Antibody Fv design against the anti-sigma F factor antagonist

The target was the anti-sigma F factor antagonist from Bacillota: MVITTLINKGVLVVRVDGELDMHVTDDFRNTLDKCMDNTGIKEVILNLQRVEFIDSSGIGAILGRYKKIHFMGGSLCIVGIQPVVMRIFELSGLFKIIKTYPTETDAFTCL

The starting Fv, numbered sequentially along each chain, was: VH: QVQLVQSGAEVKKPGASVKVSCKASGYDFLGYPMHWVRQAPGQGLEWMGYIYSYLELEKYNEKFRGKATMTSDTSASTAYMELSSLRSDDTAVYYCARELGGQKSFDYWGQGTTVTVSS VL: DIVMTQSPSTLSASVGDRVTITCKASQDIRRFLAWYQQKPGKAPKLLISDKGRLQSGVPSRFSGSGSGTEFTLTISSLQPDDFATYFCQQLRSTPWTFGQGTKLEIK

Modelled complex:
């Protein structure tokens, strides 16, 4: 798993490449927290366009970050969820609480 | 259709407590934070805090920490706010309000509950 | 806490008038501001969300503009139903503070 972060117009864009599973959830969590702490930014776009596998631990890590961001008064949305991982997002109920978009551009239009 | 129905008006003496209820219908109660807002007579609106049942998360305006306790009964789709150690300056209308999904603003409000504290 | 200051506190106008209500934030809130209408004895009603969207069922004569620290609510042609108190609310940082309100009265 590789995480790339950038700042665009006061928004933290987090791009994940690889598998988001129990082996990497601590890394994912720590990377996001460090970026938010260092920048003071609480508006987050999570880009999963290059994620072809996610397990229940990965879903839990996303939900844990959503909880933290919401508590901070920020917002989190997700872009680029691939069809191959769509089912675990549906079963988790994540779509009921976290807004999703096809692309980063679409998310920026709605932020 | 989304509806928030609050419990009826309360008259209390100083030092008592009161528990206001807000029954939600027409949506998935778990998935939307429920906020509480007060309005003292002739005054503006003041945000008190929220409960987010899906996340098991509460957040309080620090002004009301220790005064207000926010809880929910998810099986009854009902949010509660308890005010303790009531004083005359707690006299107000108390509203519950739903956070708009994916946004922070409040799209549906209860009718309000008047709490009057007098000796 | 971010202080929201509305002006004017009271506005007298006639049916058909164009009215503007201003809300100033004590610090940069970007676009995170909502507008509410409240009639006597009633709960507030959301007019414009913190994403700048006019809510369903709200007449198109209502519009919001601004970013940063200055925001305006405009009613292009005042109708009898529009006489109410209007509140802004910042949604950038908790606590979610409201402006003190602007009472719009019939002239």
């Amino acid at each position: 798993m590789v995480i790339t972060t950038l700042i665009n117009k006061g928004v933290l864009v987090v791009r994940v490449d690889g598998e988001l599973d129990m082996h990497v959830t601590d890394d994912f969590r720590n990377t996001l927290d460090k970026c938010m702490d260092n920048t003071g930014i609480k508006e987050v776009i999570l880009n999963l366009q290059r994620v072809e596998f996610i397990d229940s631990s990965g879903i839990g890590a996303i939900l844990g970050r959503y909880k933290k961001i919401h508590f901070m008064g920020g917002s989190l949305c997700i872009v680029g969820i691939q069809p191959v991982v769509m089912r675990i997002f549906e079963l988790s109920g994540l779509f009921k609480i976290i807004k999703t978009y096809p692309t980063e551009t679409d998310a920026f239009t709605c932020l | 259709q989304v509806q928030l129905v609050q419990s009826g008006a309360e008259v209390k003496k100083p030092g008592a407590s009161v528990k206001v209820s807000c029954k939600a219908s027409g949506y998935d109660f778990l998935g939307y934070p429920m906020h509480w807002v007060r309005q003292a007579p002739g005054q503006g609106l003041e945000w008190m805090g929220y409960i987010y049942s899906y996340l098991e998360l509460e957040k309080y305006n620090e002004k009301f920490r220790g005064k207000a306790t926010m809880t929910s009964d998810t099986s009854a789709s009902t949010a509660y706010m308890e005010l303790s150690s009531l004083r005359s300056d707690d006299t107000a209308v108390y509203y519950c309000a739903r956070e708009l999904g994916g946004q922070k603003s409040f799209d549906y409000w209860g009718q309000g509950t008047t709490v009057t504290v007098s000796s | 806490d971010i202080v929201m200051t509305q002006s004017p506190s009271t506005l007298s106008a006639s049916v058909g008038d164009r009215v503007t209500i201003t809300c100033k934030a004590s610090q940069d809130i970007r676009r995170f501001l909502a507008w509410y209408q409240q009639k006597p004895g009633k709960a507030p009603k959301l007019l414009i969300s913190d994403k700048g969207r006019l809510q369903s069922g709200v007449p198109s004569r209502f519009s919001g503009s601004g970013s940063g620290t200055e925001f305006t609510l405009t009613i292009s042609s005042l109708q009898p139903d529009d006489f109410a108190t209007y509140f802004c609310q910042q949604l950038r940082s908790t606590p979610w503070t409201f402006g003190q309100g602007t009472k719009l009265e019939i002239k």

All structures and outcomes here were computed rather than measured, so every effect on binding is a prediction.

Light G52N was predicted to bind far more weakly than the starting design, which remained the baseline. Light Gly52, in CDR-L2, had no stable contact with the target, and the candidate could not be placed reliably, so contacts did not explain the loss. The loop may have needed glycine's small size or backbone freedom.

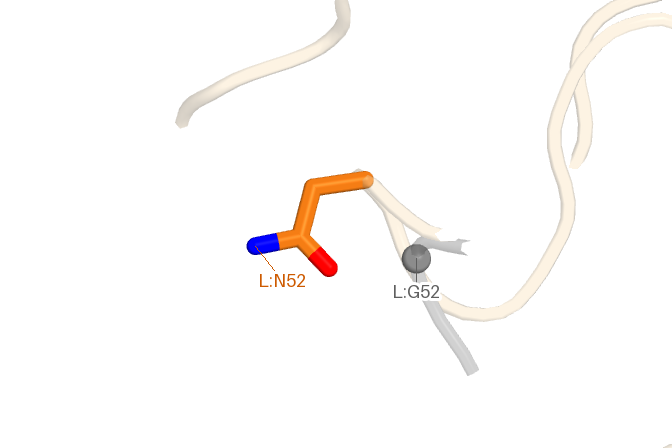
Light G52N is overlaid on the baseline pose, with the old residue gray and the new one orange; target residues, blue in other close-ups, are too distant to appear. Dashes in these pictures mark polar contacts in a single prediction; the discussion ignores those that don't recur across predictions.

With light S93Y, the modelled interface deteriorated sharply. Light Ser93 in CDR-L3 had formed a hydrogen bond to target Lys42, whereas the tyrosine candidate had no dependable bound arrangement. Tyrosine also carries a hydroxyl, but at the end of a large ring that probably fitted poorly beside this target loop.

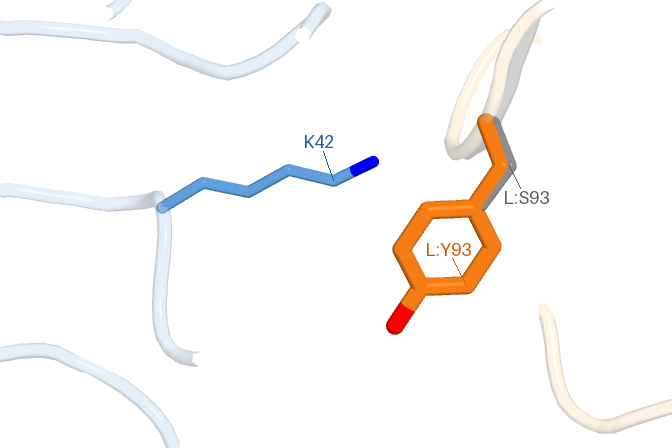
Light S93Y is overlaid on the baseline pose beside target Lys42.

Heavy Y50I was expected to be a much weaker binder. In CDR-H2, heavy Tyr50 had both rested against target His70 and hydrogen-bonded to it. Isoleucine offers neither a flat ring nor a hydroxyl, which may be why no convincing complex emerged.

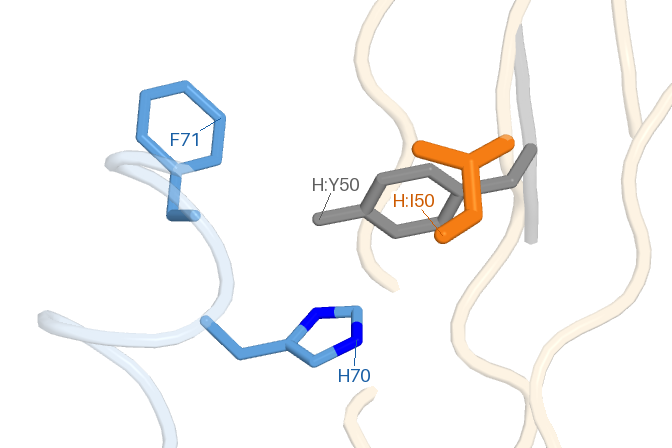
Heavy Y50I is superimposed on the baseline pose with target His70 and Phe71.

Heavy G101F was predicted to bind more tightly and became the baseline. Heavy Gly101 in CDR-H3 had only grazed target Lys99, while the phenylalanine packed against target Lys96, Ile97 and Lys99. Lysines have long hydrocarbon stems beneath their charged tips, and together with the isoleucine these likely gave the ring a nonpolar surface that glycine had left uncovered.

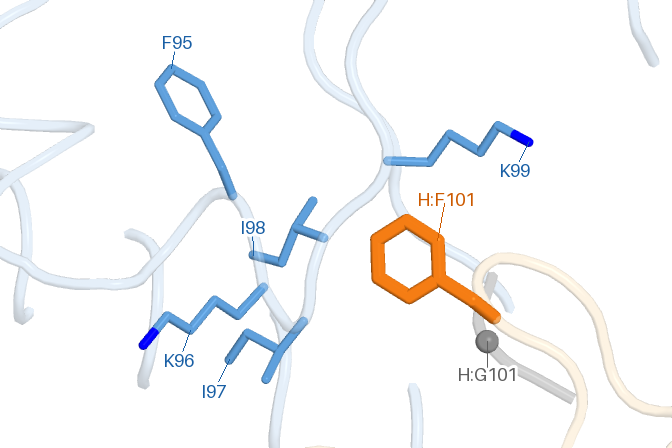
Heavy G101F is shown with target Phe95, Lys96, Ile97, Ile98 and Lys99.

The replacement heavy E58I was predicted to be neutral and was not kept. Both glutamate and isoleucine at this CDR-H2 position made only marginal contact with target Phe71. The side chain seemed too peripheral for a switch from charged to hydrophobic to matter.

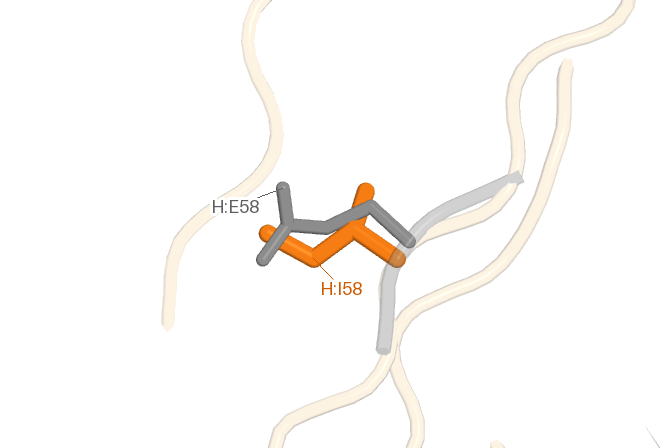
Heavy E58I is shown with no target residue near enough to draw.

Heavy L57W + E58Y + K104Y was predicted to be strongly deleterious. In CDR-H2 of the baseline, heavy Leu57 lay against target Lys67 and Phe71, and heavy Glu58 brushed the latter. Heavy Lys104 in CDR-H3 formed a salt bridge with target Glu43, hydrogen-bonded to the backbone of target Gly73 and leaned on target Gly74. The candidate's placement was too uncertain to assign new contacts. Losing the charge pair and crowding the target helix with rings were both plausible causes, but their effects could not be separated.

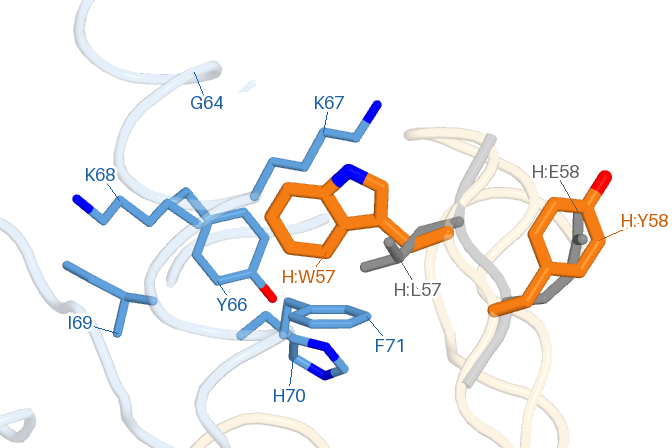
Heavy L57W + E58Y is overlaid on the baseline pose near target residues including Tyr66, Lys67, His70 and Phe71.

The combination heavy P33Q + heavy K59W + light S93Y was expected to bind far more weakly. Heavy Pro33 in CDR-H1 had sat against target His70, and heavy Lys59 in CDR-H2 had lain along target Phe71 while hydrogen-bonding to its backbone. Light Ser93 only skimmed target Lys42 in this baseline. No reliable complex was obtained, and since light S93Y had already been damaging alone, the result said little about the two heavy replacements.

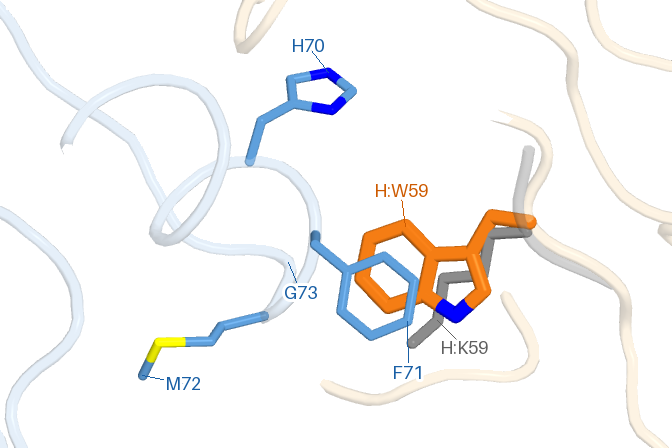
Heavy K59W is superimposed on the baseline pose with target His70, Phe71, Met72 and Gly73.

After heavy F101S, the modelled interface deteriorated, so phenylalanine stayed. Its packing against target Lys96, Ile97 and Lys99 gave way to a faint contact between serine and target Lys99, much as with the original glycine. This supported the inference that the CDR-H3 position needed a side chain large and nonpolar enough to cover the patch.

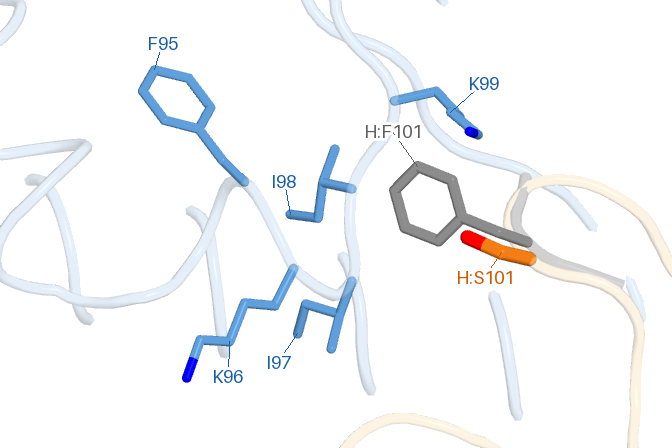
Heavy F101S is shown beside the target stretch from Phe95 to Lys99.

Heavy E99Q was predicted to bind about as tightly as the baseline and was not adopted. Heavy Glu99 in CDR-H3 had hydrogen-bonded to target His70, which glutamine touched only lightly. Elsewhere, heavy Tyr52 gained packing against target Ile97. Neither the negative charge nor that hydrogen bond appeared essential when a polar side chain of similar shape took over, although the added packing may have offset a loss.

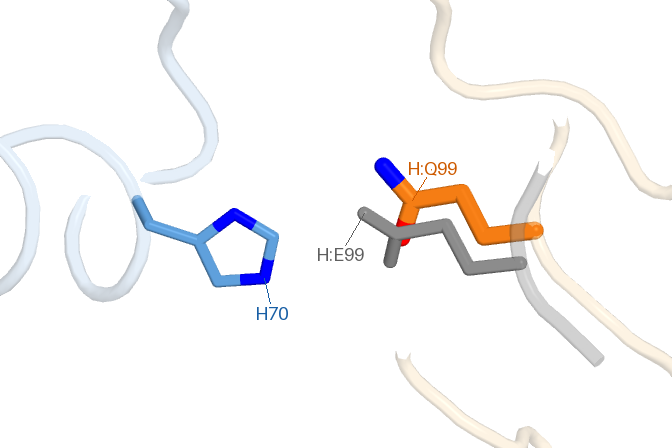
Heavy E99Q is shown with target His70.

For heavy E99S + heavy G102Y + light K51Y, the prediction was much weaker binding. In the baseline, heavy Glu99 bonded to target His70, heavy Gly102 in the same loop grazed target Lys99, and light Lys51 in CDR-L2 rested on target Leu111. The candidate had no well-defined position on the target. Shortening one side chain could have left a gap, and adding tyrosines could have caused crowding, but no single replacement could be blamed.

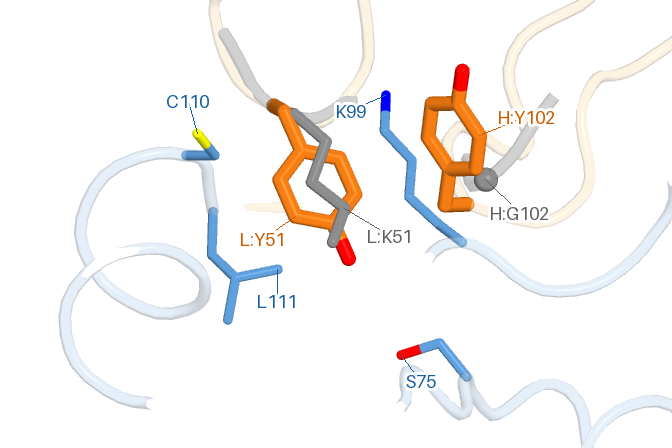
Heavy G102Y + light K51Y is overlaid on the baseline pose with target Ser75, Lys99, Cys110 and Leu111.

Light W96M was predicted to be highly deleterious. Light Trp96 in CDR-L3 had packed against target Gly73, and with methionine the bound arrangement became uncertain. A glycine leaves the target backbone accessible to a broad, flat ring, and a narrow, flexible methionine was probably a poor substitute. The tryptophan may also have supported neighbouring antibody loops.

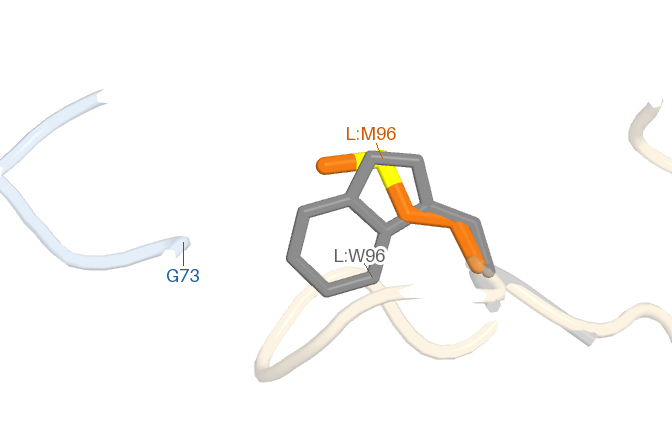
Light W96M is superimposed on the baseline pose next to target Gly73.

The candidate carrying heavy G31A was expected to be a stronger binder, and the replacement joined heavy G101F in the baseline. Heavy Gly31 in CDR-H1 had scarcely reached target Lys96 and Ile97, whereas alanine packed against target Lys96. The added methyl group likely filled a small space beside the lysine, and it may also have made the loop less flexible.

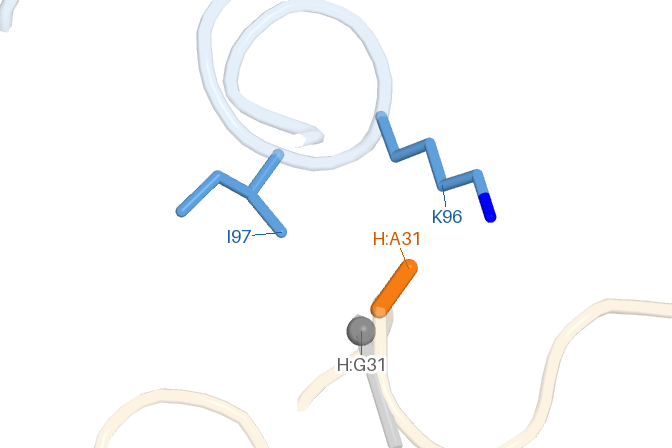
Heavy G31A is shown with target Lys96 and Ile97.

With heavy E99T + heavy K104T + light S93E, the modelled interface deteriorated severely. The replaced residues had supplied, respectively, the hydrogen bond to target His70, the salt bridge to target Glu43 with its nearby glycine contacts, and a hydrogen bond to target Lys42. No trustworthy complex showed what the new residues did. Threonine is short and uncharged, so it could not have preserved the salt bridge, and any attraction between the new glutamate and target Lys42 was apparently insufficient. The share of each replacement was unresolved.

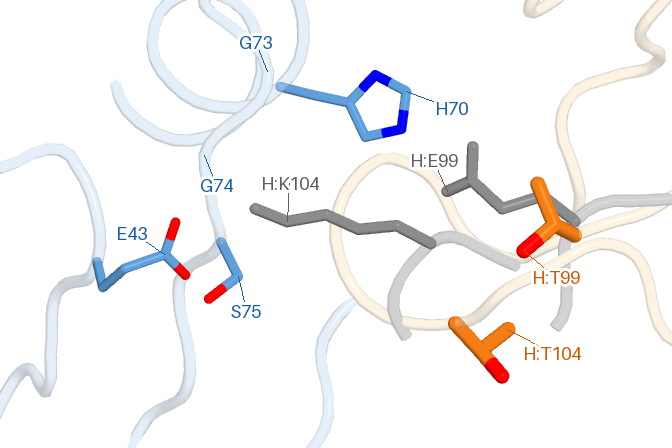
Heavy E99T + K104T is overlaid on the baseline pose with target Glu43, His70, Gly73, Gly74 and Ser75.

Heavy Y52F + Y54F + E56D was predicted to be beneficial, and all three CDR-H2 replacements were carried forward. Heavy Phe52 gave up the tyrosine's hydrogen bond to target Tyr66, kept its packing against target Tyr66 and His70, and added target Ile97. Heavy Phe54 lost a hydrogen bond to the backbone of target Ser92 but lay against target Gly93 as well as Ile97. Heavy Glu56 had hardly met target Lys67, while heavy Asp56 bonded to it through its own backbone.

In the same candidate, heavy Leu55 gained contact with target Ile97, and heavy Leu57 with target His70. Removing the hydroxyls and shortening the acidic side chain may have let the loop settle more closely onto a largely nonpolar surface. The gain belonged to the set, since none of its members was tried alone.

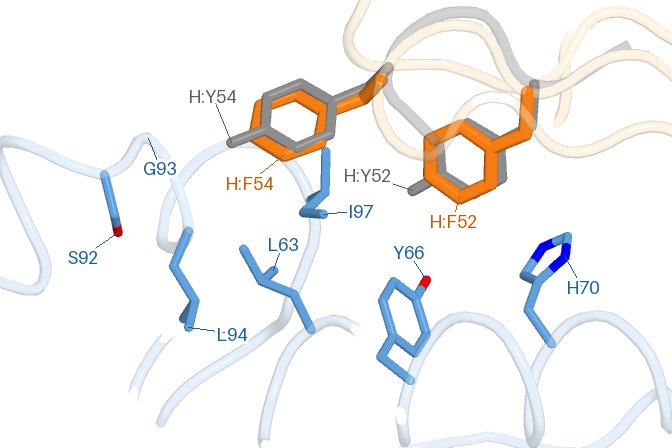
Heavy Y52F + Y54F is shown among target residues including Tyr66, His70, Ser92, Gly93 and Ile97.

Heavy A31Y left predicted binding essentially unchanged, and alanine was retained. The tyrosine kept the packing against target Lys96 and extended it to target Ile97. However, heavy Asp28 lost its salt bridge to target Lys96, heavy Phe54 its packing with target Gly93, and heavy Leu57 its packing with target His70. The larger ring in CDR-H1 seemed to cost its neighbours about as much as it added.

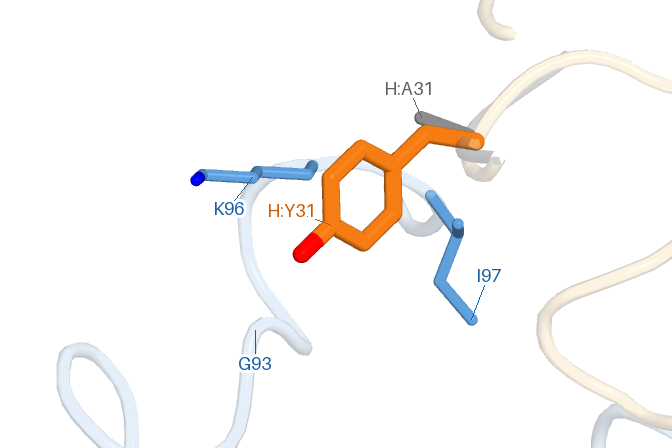
Heavy A31Y is shown with target Gly93, Lys96 and Ile97.

Heavy E99T on its own was expected to be a far weaker binder and was discarded. The hydrogen bond to target His70 disappeared, threonine made no persistent target contact, and heavy Leu57 also stopped packing against that histidine. Because glutamine had been tolerated in an earlier baseline without the hydrogen bond, its loss alone was an unlikely explanation. More probably, the short, branched threonine failed to fill the space or altered the shape of CDR-H3.

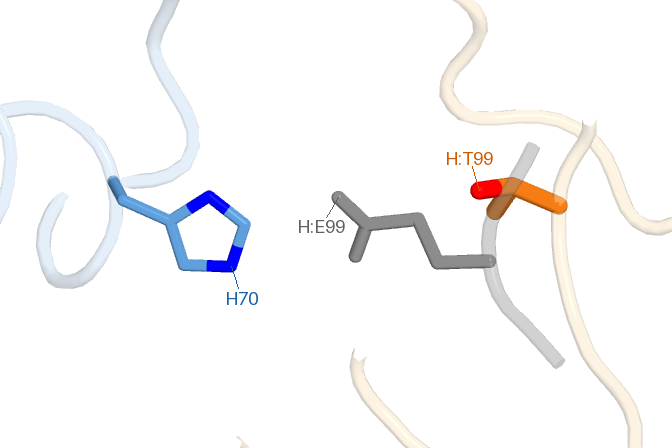
Heavy E99T is shown beside target His70.

The best design carried heavy G31A + Y52F + Y54F + E56D + G101F with an unchanged light chain. Its interface was modelled with confidence, and it was predicted to bind far more tightly than the starting Fv.

Its sequence was: VH: QVQLVQSGAEVKKPGASVKVSCKASGYDFLAYPMHWVRQAPGQGLEWMGYIFSFLDLEKYNEKFRGKATMTSDTSASTAYMELSSLRSDDTAVYYCARELFGQKSFDYWGQGTTVTVSS VL: DIVMTQSPSTLSASVGDRVTITCKASQDIRRFLAWYQQKPGKAPKLLISDKGRLQSGVPSRFSGSGSGTEFTLTISSLQPDDFATYFCQQLRSTPWTFGQGTKLEIK

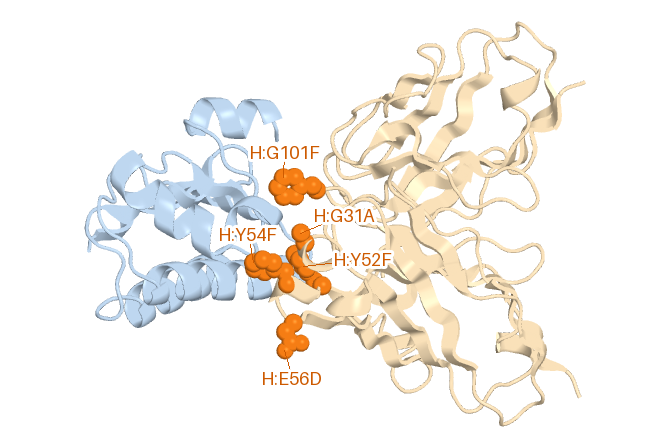
The whole final complex is shown with the target pale blue, the binder pale orange and the side chains that differ from the start as orange spheres.

Overall, the predictions favored nonpolar coverage of target Lys96, Ile97 and Lys99. Phenylalanine at heavy 101 did better than glycine or serine, and alanine was enough at heavy 31, alongside the salt bridge from heavy Asp28 to target Lys96. On the target helix bearing Tyr66, Lys67, His70 and Phe71, and on nearby target Ile97, they favored a closely packed CDR-H2. This meant tyrosine at heavy 50 and the set of heavy Phe52, Phe54 and Asp56, with heavy Leu55, Leu57 and Lys59 supplying further contacts. Beside target His70, heavy 99 was best served by a long polar side chain, either glutamate or glutamine.

Around target Glu43 and Gly73, the predictions favored keeping the broad ring of light Trp96 and probably the positive charge of heavy Lys104, although that lysine was only replaced in combinations. They argued against isoleucine at heavy 50, threonine at heavy 99, asparagine at light 52, tyrosine at light 93 and methionine at light 96, and against introducing several bulky aromatic residues into the interface at once.